Target, a DUF47 family protein from the Asgard group (possibly one domain of it): MGRTVRTFRDAMEHEVKRWIGFRRTLRKSQRQYFDLIFDSARKMADAGTMIVTPRTMEVILFSAILEILERIQRIEDRISHLECEMELT

Starting binder, a 93-residue minibinder: AFFFYFFIFAIKKIPKLYRDLKKIEKKAKKEIKKIKKKIKKADKDDKDKKKKFEKKIKKLEKKLKKIKKLKKKVEKEMKLPFLLMKIFMYLRA

Structure prediction before any mutation:
Amino acid sequence: MGRTVRTFRDAMEHEVKRWIGFRRTLRKSQRQYFDLIFDSARKMADAGTMIVTPRTMEVILFSAILEILERIQRIEDRISHLECEMELT
Amino acid sequence: AFFFYFFIFAIKKIPKLYRDLKKIEKKAKKEIKKIKKKIKKADKDDKDKKKKFEKKIKKLEKKLKKIKKLKKKVEKEMKLPFLLMKIFMYLRA
């Protein structure tokens, strides 16, 4: 390996391999969310976001936090819609 | 450290989601109770008034079903934060 990262995607796939042992300790349902974390980072990489290799895990975790915030916002929006519907009833 | 603080900020929003859902649920149940009392007090011959109130109850019961579904969605979607907590603990070790 010349430099540590050719692309963020390559660095991410190597990072997944480092975490395989941790993944094995997870319950089956938790493994699905483990895979979601890395899939979210892959989507960010496809959008053209690049970050220096020593910070690959930070980007992956930041992507997961952003996904959580997005899911929370969608739920907040649905709650707000229900509140509005109740006021109009 | 830095990402841990952002994670804590995100996860603190989860209790607010549950509180908001409970608040809406209580409001809907209270309103159904009020309308049922109005039906009981209504003149038996005023069928239009009873139909109007029963229609309102059906709408509120539909919203209660939506609230119950949303509670399940919150529980399902928030399993990811618990995994992130395990990852943060693993990194700190």
């Amino acid at each position: 390996m010349g430099r540590t990262v050719r692309t963020f995607r390559d660095a991410m796939e190597h990072e997944v391999k480092r975490w395989i042992g941790f993944r094995r300790t997870l319950r089956k349902s938790q493994r699905q969310y483990f895979d979601l974390i890395f899939d979210s980072a892959r989507k960010m990489a496809d959008a053209g976001t690049m970050i220096v290799t020593p910070r690959t895990m930070e980007v992956i975790l930041f992507s997961a936090i952003l996904e959580i915030l997005e899911r929370i916002q969608r739920i907040e929006d649905r709650i707000s819609h229900l509140e509005c519907e109740m006021e109009l009833t | 450290a830095f990402f841990f603080y952002f994670f804590i900020f995100a996860i603190k929003k989860i209790p607010k989601l549950y509180r908001d859902l409970k608040k809406i649920e209580k409001k809907a149940k209270k309103e159904i109770k009020k309308i049922k009392k109005k039906i009981k007090k209504a003149d038996k011959d005023d069928k239009d008034k009873k139909k109007k109130f029963e229609k309102k109850i059906k709408k509120l019961e539909k919203k209660l079903k939506k609230i119950k579904k949303l509670k399940k969605k919150v529980e399902k979607e928030m399993k990811l934060p618990f995994l992130l907590m395990k990852i943060f603990m693993y990194l700190r070790a």

The binder lays two helices along a largely helical site. One end of the target surface is aromatic, with Trp19, Phe22, Tyr33 and Phe34. A greasy strip runs from Leu61 through Ile65, Ile68, Ile72 and Ile75 to Ile79, with charged residues such as Arg71, Glu76 and Glu83 alongside. All structures and outcomes here are computed, so treat them as plausible predictions that no experiment has checked.

Each mutant carries one or more binder substitutions and is compared with the template, the best design up to that point.

With Lys79Asn/Ile87Met/Tyr90His, predicted binding is improved. Asn79 meets target Tyr33, where the lysine had no stable partner. Met87 keeps target Trp19 and Phe22 and trades Leu61 for Phe38, while His90 adds Phe22 to the tyrosine's contact with Trp19. Fuller coverage of the aromatic patch may explain the gain, though no single substitution can take the credit. This mutant becomes the template.

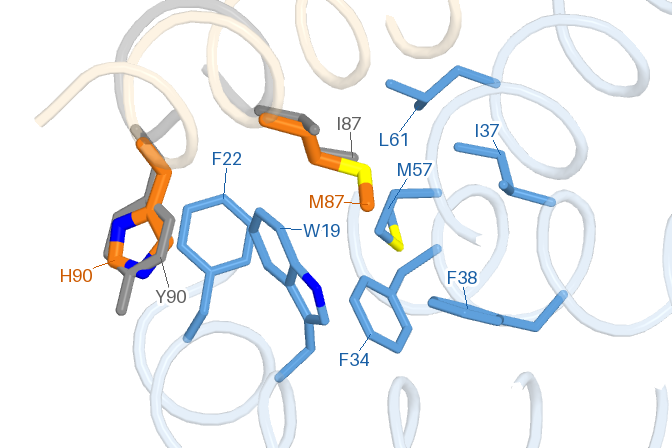
Ile87Met and Tyr90His near target Trp19, Phe22 and Phe38, with old side chains in gray, new ones in orange and target residues in blue. Dashes in these pictures mark polar contacts in a single prediction; only those that persist from model to model count as bonds in the text.

Lys13Arg leaves predicted binding unchanged. Both side chains rest against target Ile72 and form a salt bridge with Glu76, so one long cation seems to serve as well as the other. The template keeps its lysine.

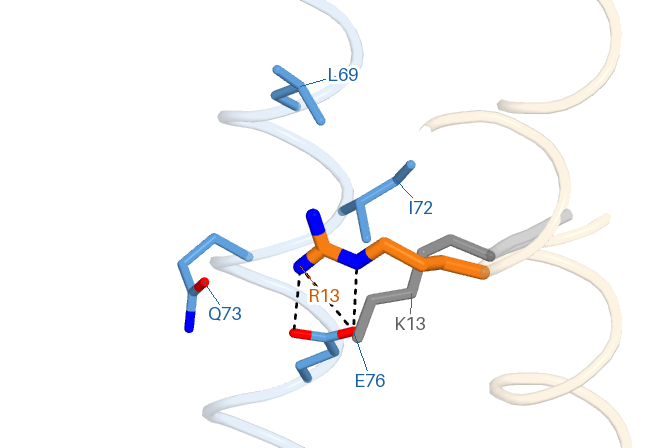
Lys13Arg with target Ile72 and Glu76.

Lys13Leu/Leu91Trp is also computed to be neutral. Leu13 retains target Ile72 but gives up the salt bridge to Glu76. Trp91 extends beyond the leucine's partners, target Trp19 and Met57, to Glu58 and Leu61. The changes may cancel, or neither may matter much, and neither is kept.

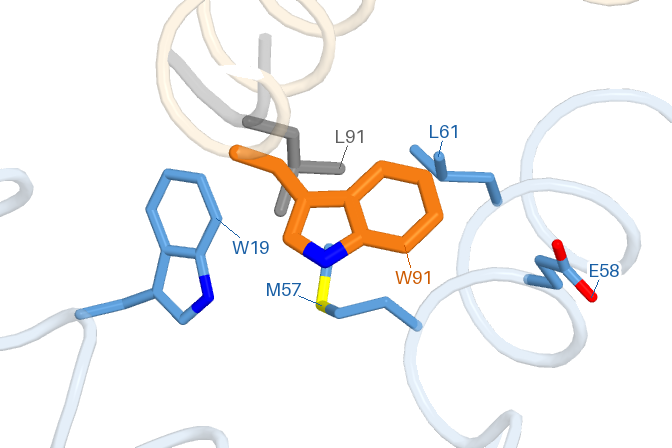
Leu91Trp with target Trp19, Met57, Glu58 and Leu61.

Leu21Arg/Leu70Phe/Phe88Leu is predicted to diminish binding. In the template, these positions touch target Ile79, Arg78 and Leu61, respectively. The mutant cannot be placed reliably on the target, so there are no new contacts to interpret. A charge beside greasy Ile79 could be costly, but that is conjecture.

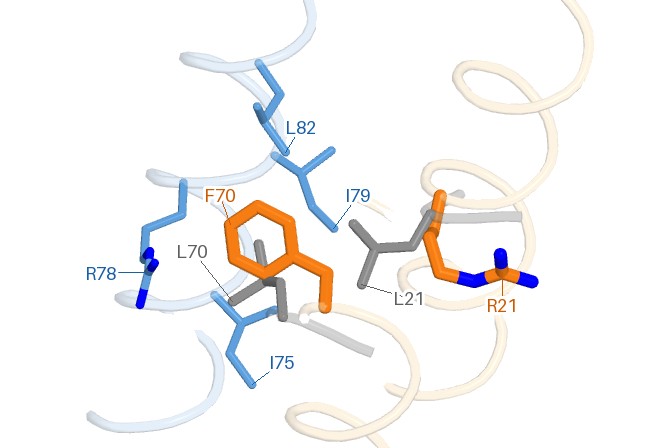
Leu70Phe and Leu21Arg with target Ile75, Arg78, Ile79 and Leu82.

Leu60Ile makes no difference to predicted binding. The leucine lies against target Met86, whereas isoleucine only grazes it. This contact at the end of the site appears to contribute little, and Leu60 stays.

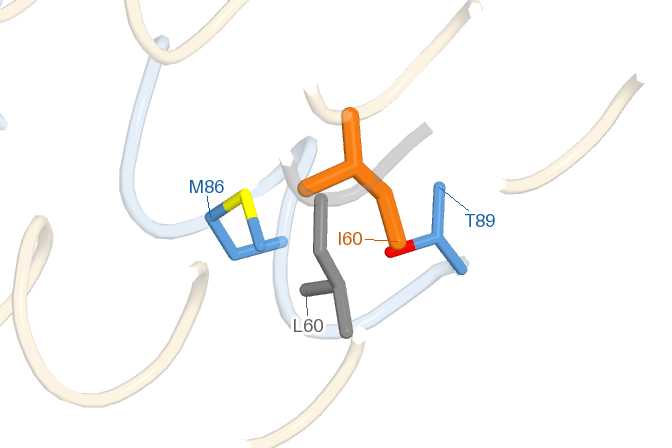
Leu60Ile with target Met86 and Thr89.

Val74Leu is computed to be favorable. Both residues contact target Ile75, but leucine is a carbon longer and may fill the space against it more snugly. The binder's first helix also shifts its contacts, with Phe2 gaining target Ile65 and Phe6 gaining Ile68 while some others lapse. The benefit belongs to this substitution, even if its mechanism is uncertain, and Leu74 joins the template.

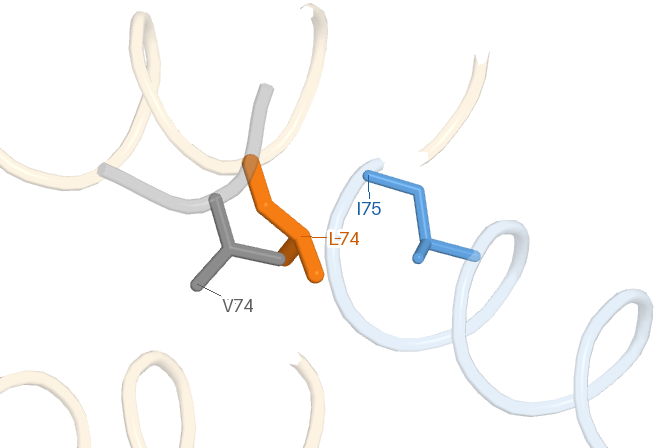
Val74Leu with target Ile75.

For Ile67Leu/Leu84Gln, predicted binding is reduced. Leu67 makes fuller contact with target Leu82 and reaches Met86. Gln84 keeps target Ile37 and exchanges Ile68 for Leu61, Ala64 and Ile65. That puts a polar amide among hydrocarbons with no apparent hydrogen-bond partner, a likely cost, although the substitutions are not tested separately.

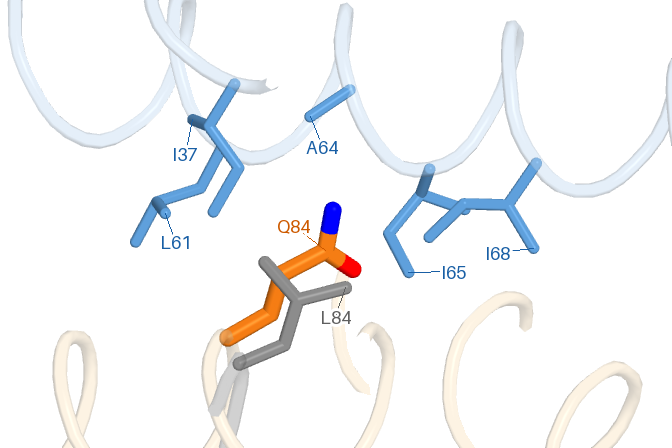
Leu84Gln with target Ile37, Leu61, Ala64, Ile65 and Ile68.

Leu21Tyr/Ala28Leu/Phe88Tyr is computed to be unfavorable. Tyr21 adds target Ile75 to the existing Ile79 contact, Leu28 meets Met86 as the alanine did, and Tyr88 sits more firmly against Leu61. Elsewhere, some contacts form and others break. Nothing here clearly explains the loss, a reminder that larger side chains need not fit better.

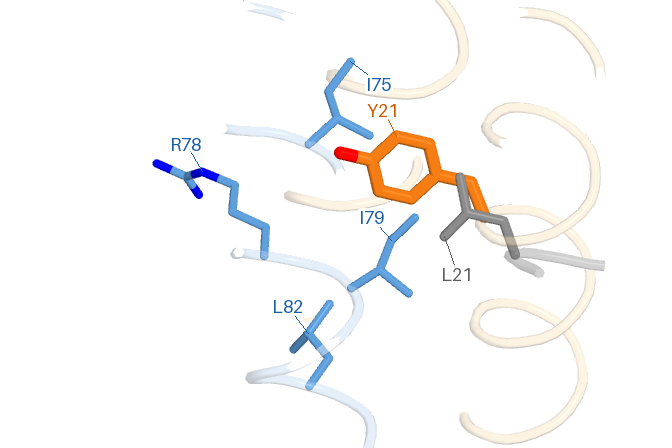
Leu21Tyr with target Ile75, Arg78, Ile79 and Leu82.

Lys76Glu/Met87Val also reduces predicted binding. Position 76 stays against target Tyr33 despite its reversed charge. Val87 holds on to target Trp19, Phe22 and Leu61 but loses Phe34, which the methionine reaches in this template. A short, branched side chain may underfill the aromatic pocket, though the glutamate could share the blame.

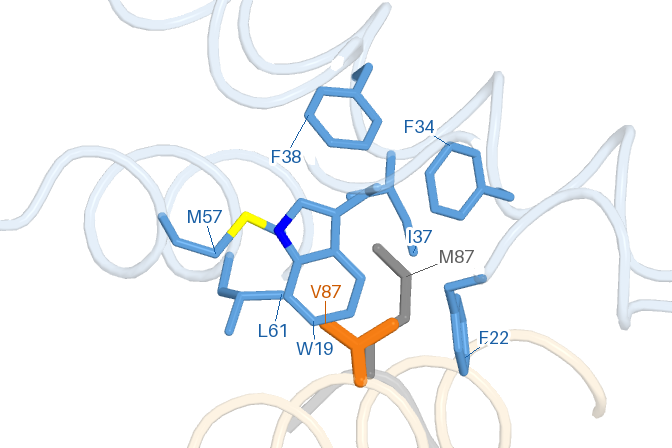
Met87Val with target Trp19, Phe22, Phe34 and Leu61.

Predicted binding is unchanged by Leu21Asn. The asparagine still touches target Ile79, so this position evidently does not need a hydrophobic residue. Since both the arginine and tyrosine versions came in unfavorable mutants, modest size may matter more. The template retains Leu21.

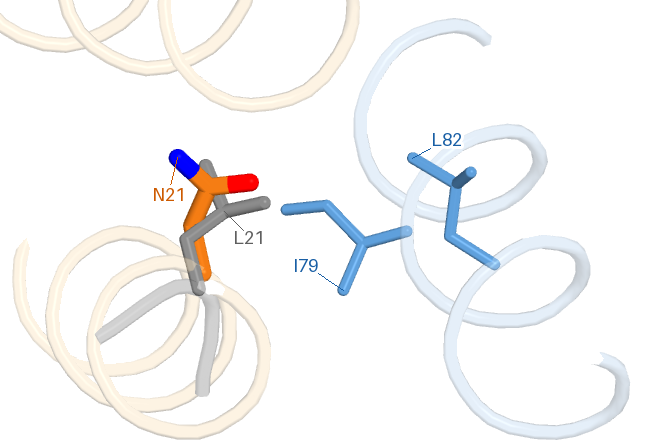
Leu21Asn with target Ile79 and Leu82.

Pro81Ile/Leu84Ala is predicted to boost binding. In the template, Pro81 has no persistent target contact, and Leu84 covers target Ile37 and Ile68. Now Ile81 takes over Ile68, while Ala84 just brushes Ile37 and Leu61. Replacing proline also restores a backbone hydrogen-bond donor, which may steady the helix. Both substitutions go forward, with their separate effects unknown.

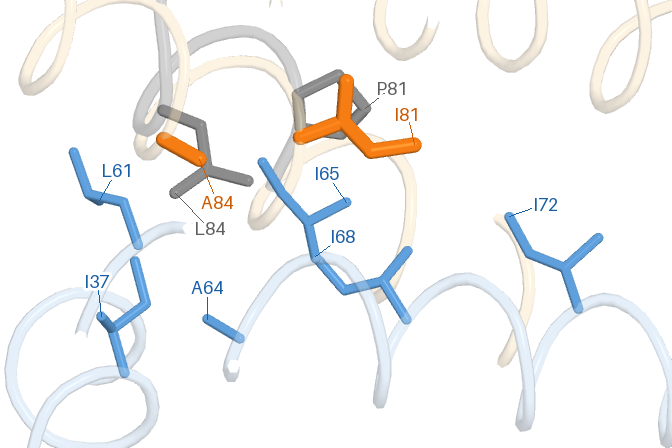
Leu84Ala and Pro81Ile with target Ile37, Leu61 and Ile68.

Lys66Tyr/Leu70Tyr has no appreciable effect on predicted binding. Tyr66 finds no lasting partner where the lysine skimmed target Leu82, and Tyr70 keeps target Arg78 but loses Ile75. The rings seem to be tolerated without offering anything, and the template stands.

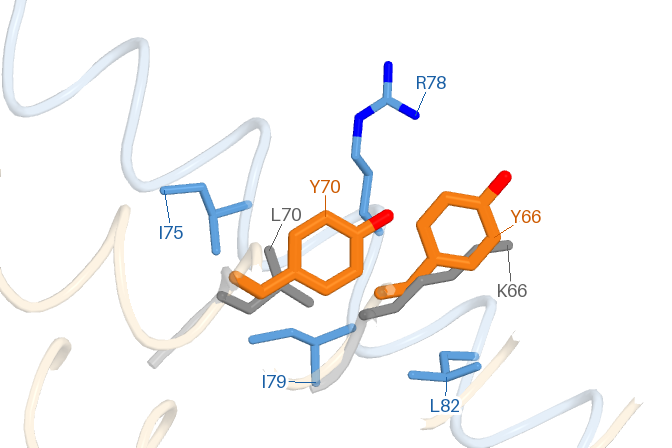
Leu70Tyr and Lys66Tyr with target Ile75, Arg78 and Leu82.

With Phe6Leu/Ile24His, predicted binding holds steady. Leu6 keeps target Ile65 and Leu69 and swaps Ile68 for Phe62. His24 adds a hydrogen bond to target Glu83, which the isoleucine merely touched, and reaches Met86. Meanwhile, binder Lys63 loses its salt bridge to target Glu85, perhaps offsetting the new bond. The pair is not adopted.

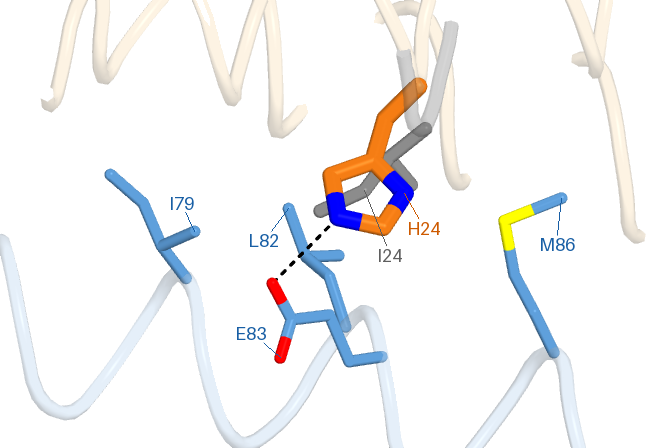
Ile24His with target Glu83 and Met86.

Phe6Leu alone is likewise computed to be neutral. The phenylalanine spans target Ile65, Ile68 and Leu69, while the leucine here retains only Ile65. The ring therefore looks dispensable, and His24 was probably not hiding a penalty in the previous mutant. Phe6 remains in the template.

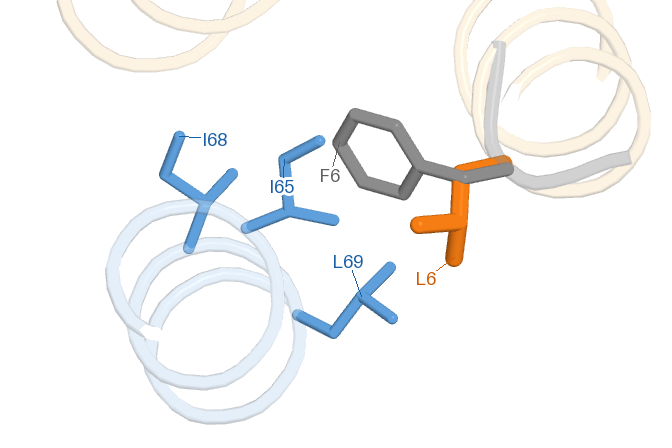
Phe6Leu with target Ile65, Ile68 and Leu69.

Lys27Tyr/Glu77Ala leaves predicted binding where it was. Tyr27 settles against target Met86, which the lysine only skirted. Ala77 forfeits the salt bridge to target Arg71 and makes just glancing contact with Ile68 and Ile72. Either that bridge is worth little or the tyrosine compensates. Neither change is carried forward.

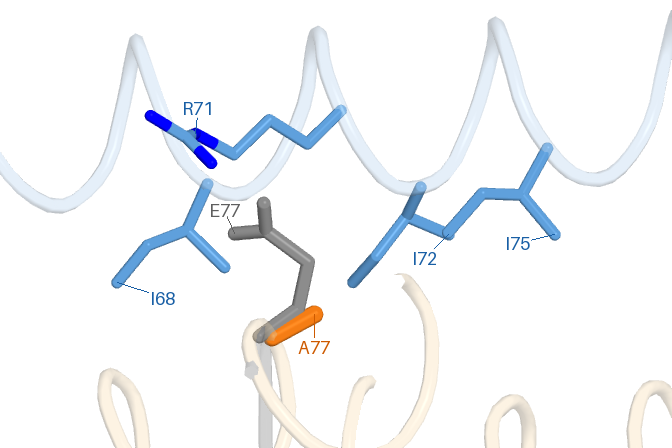
Glu77Ala with target Ile68, Arg71 and Ile72.

Predicted binding improves with Lys23Arg/Leu83Met. Arg23 forms a salt bridge with target Glu83, where the lysine had no regular contact. Binder Met83 keeps target Leu26, Tyr33, Phe34 and Ile37 and exchanges Phe22 for Gln30, while nearby binder Met87 gains Ile37. The charge pair, the flexibility of methionine, or both could be responsible. This is the new template.

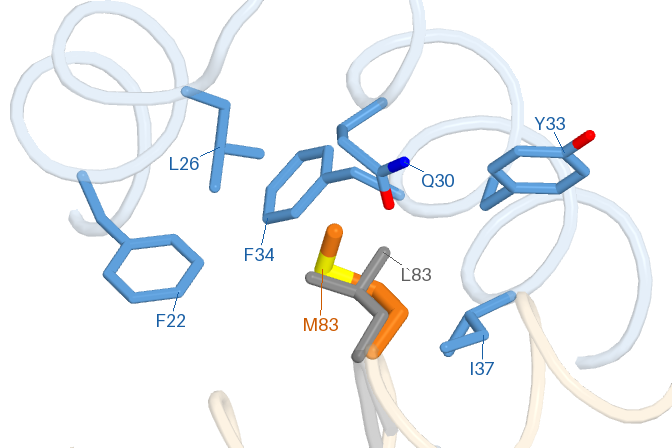
Leu83Met with target Leu26, Gln30, Tyr33, Phe34 and Ile37.

Ala84Trp/Met87Leu is predicted to weaken binding. Unlike the lightly touching alanine, Trp84 presses against target Leu61 and Ile65 and hydrogen-bonds to the Leu61 backbone. Leu87 preserves most of the methionine's partners but trades target Phe38 for Met57. The tryptophan may be too bulky, or the leucine a poorer shape for the pocket. Both mutants that give up Met87 have fared worse, each with another substitution present.

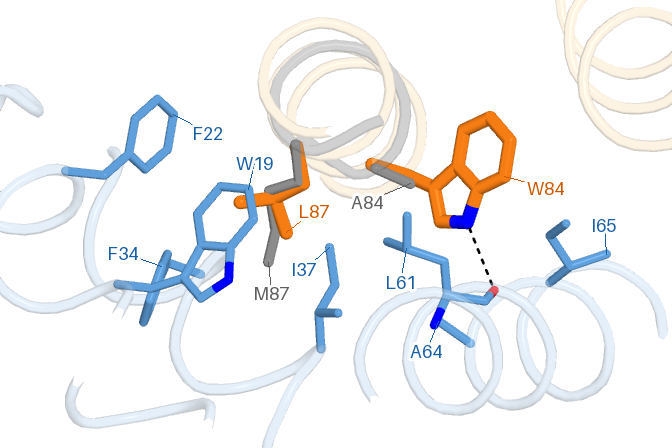
Met87Leu and Ala84Trp with target Trp19, Phe22, Leu61 and Ile65.

Leu80Phe/Lys86Asp is computed to be unfavorable. Phe80 keeps target Leu36 and Ile68 but shifts from Tyr33 to Ile37, which binder Met83 loses. Asp86, like the lysine, has only a faint contact with target Phe22. The rigid ring may disturb its neighbors' fit, though the charge reversal cannot be ruled out as a cause.

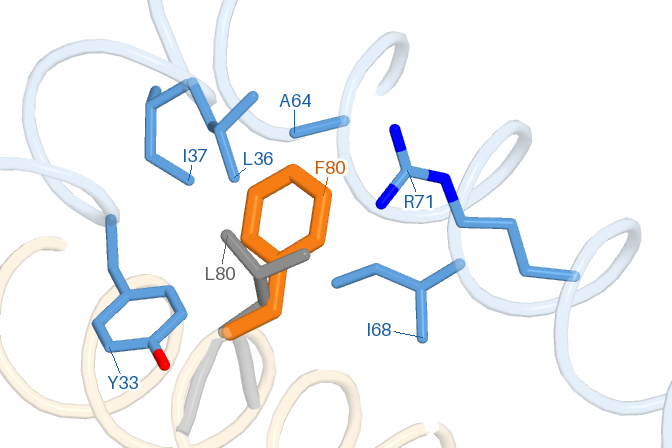
Leu80Phe with target Tyr33, Leu36, Ile37 and Ile68.

Lys76Phe/Ala84Val is predicted to boost binding. Phe76 lies against target Tyr33 and Leu36, which the lysine scarcely reached, and Val84 makes solid contact with target Ile37 and Ile65. Nearby, binder Leu80 exchanges target Leu36 for Ile37, and binder Met83 regains Phe22. Both substitutions plausibly improve the hydrophobic fit, and both are kept.

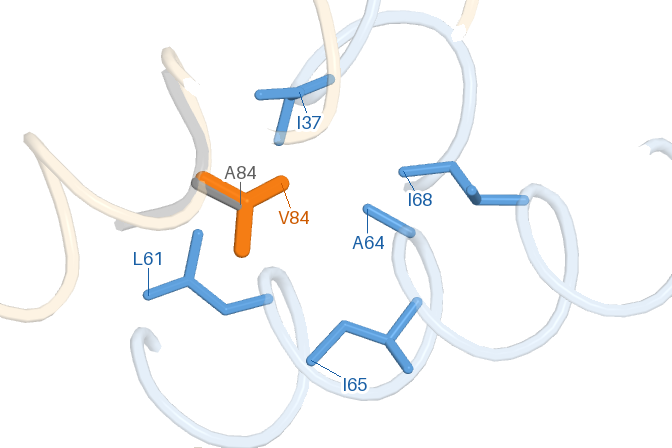
Ala84Val with target Ile37, Leu61 and Ile65.

That mutant is the best design overall, with a confidently modelled interface and predicted binding far better than the starting binder's. It carries Lys23Arg, Val74Leu, Lys76Phe, Lys79Asn, Pro81Ile, Leu83Met, Leu84Val, Ile87Met and Tyr90His.

Final binder: AFFFYFFIFAIKKIPKLYRDLKRIEKKAKKEIKKIKKKIKKADKDDKDKKKKFEKKIKKLEKKLKKIKKLKKKLEFEMNLIFMVMKMFMHLRA

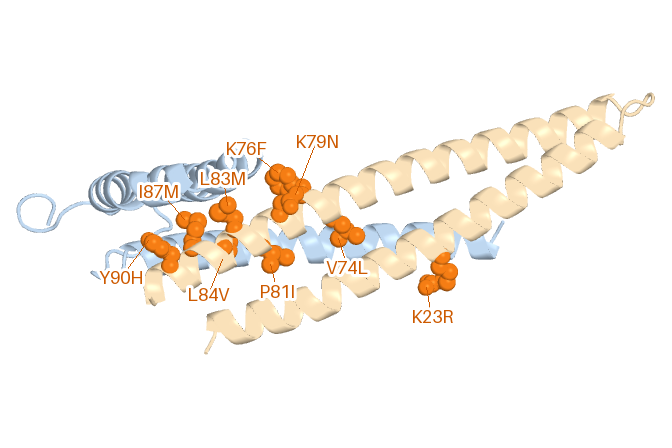
The whole final complex, with the target in pale blue, the binder in pale orange and side chains that differ from the start as orange spheres.

The predictions favor a close hydrophobic fit along the later part of the binder's second helix. Flexible methionines at binder positions 83 and 87 suit the patch formed by target Trp19, Phe22, Tyr33, Phe34 and Ile37, with binder His90 and Leu91 also covering Trp19. Target Tyr33 accepts a ring at binder position 76 and a hydrogen bond from binder Asn79. The greasy strip takes aliphatic side chains: leucine at binder position 74 against target Ile75, leucine at 80 and isoleucine at 81 against Ile68, and a small nonpolar residue such as valine at 84. Only Leu74 is shown to help on its own, since the other gains come in groups.

Along the border, the favored design pairs binder Arg23 with target Glu83, binder Lys13 with target Glu76 and binder Glu77 with target Arg71, although the latter two bridges each vanish in a neutral mutant. Binder positions 6, 13, 21 and 60 tolerate at least some change.

The predictions argue against a polar or very bulky residue at binder position 84, valine or leucine in place of Met87, phenylalanine at 80, and arginine or tyrosine at 21, though each warning rests on a mutant with other substitutions too. On this target, they favor side chains matched to the available space, since added contacts alone often bring no gain.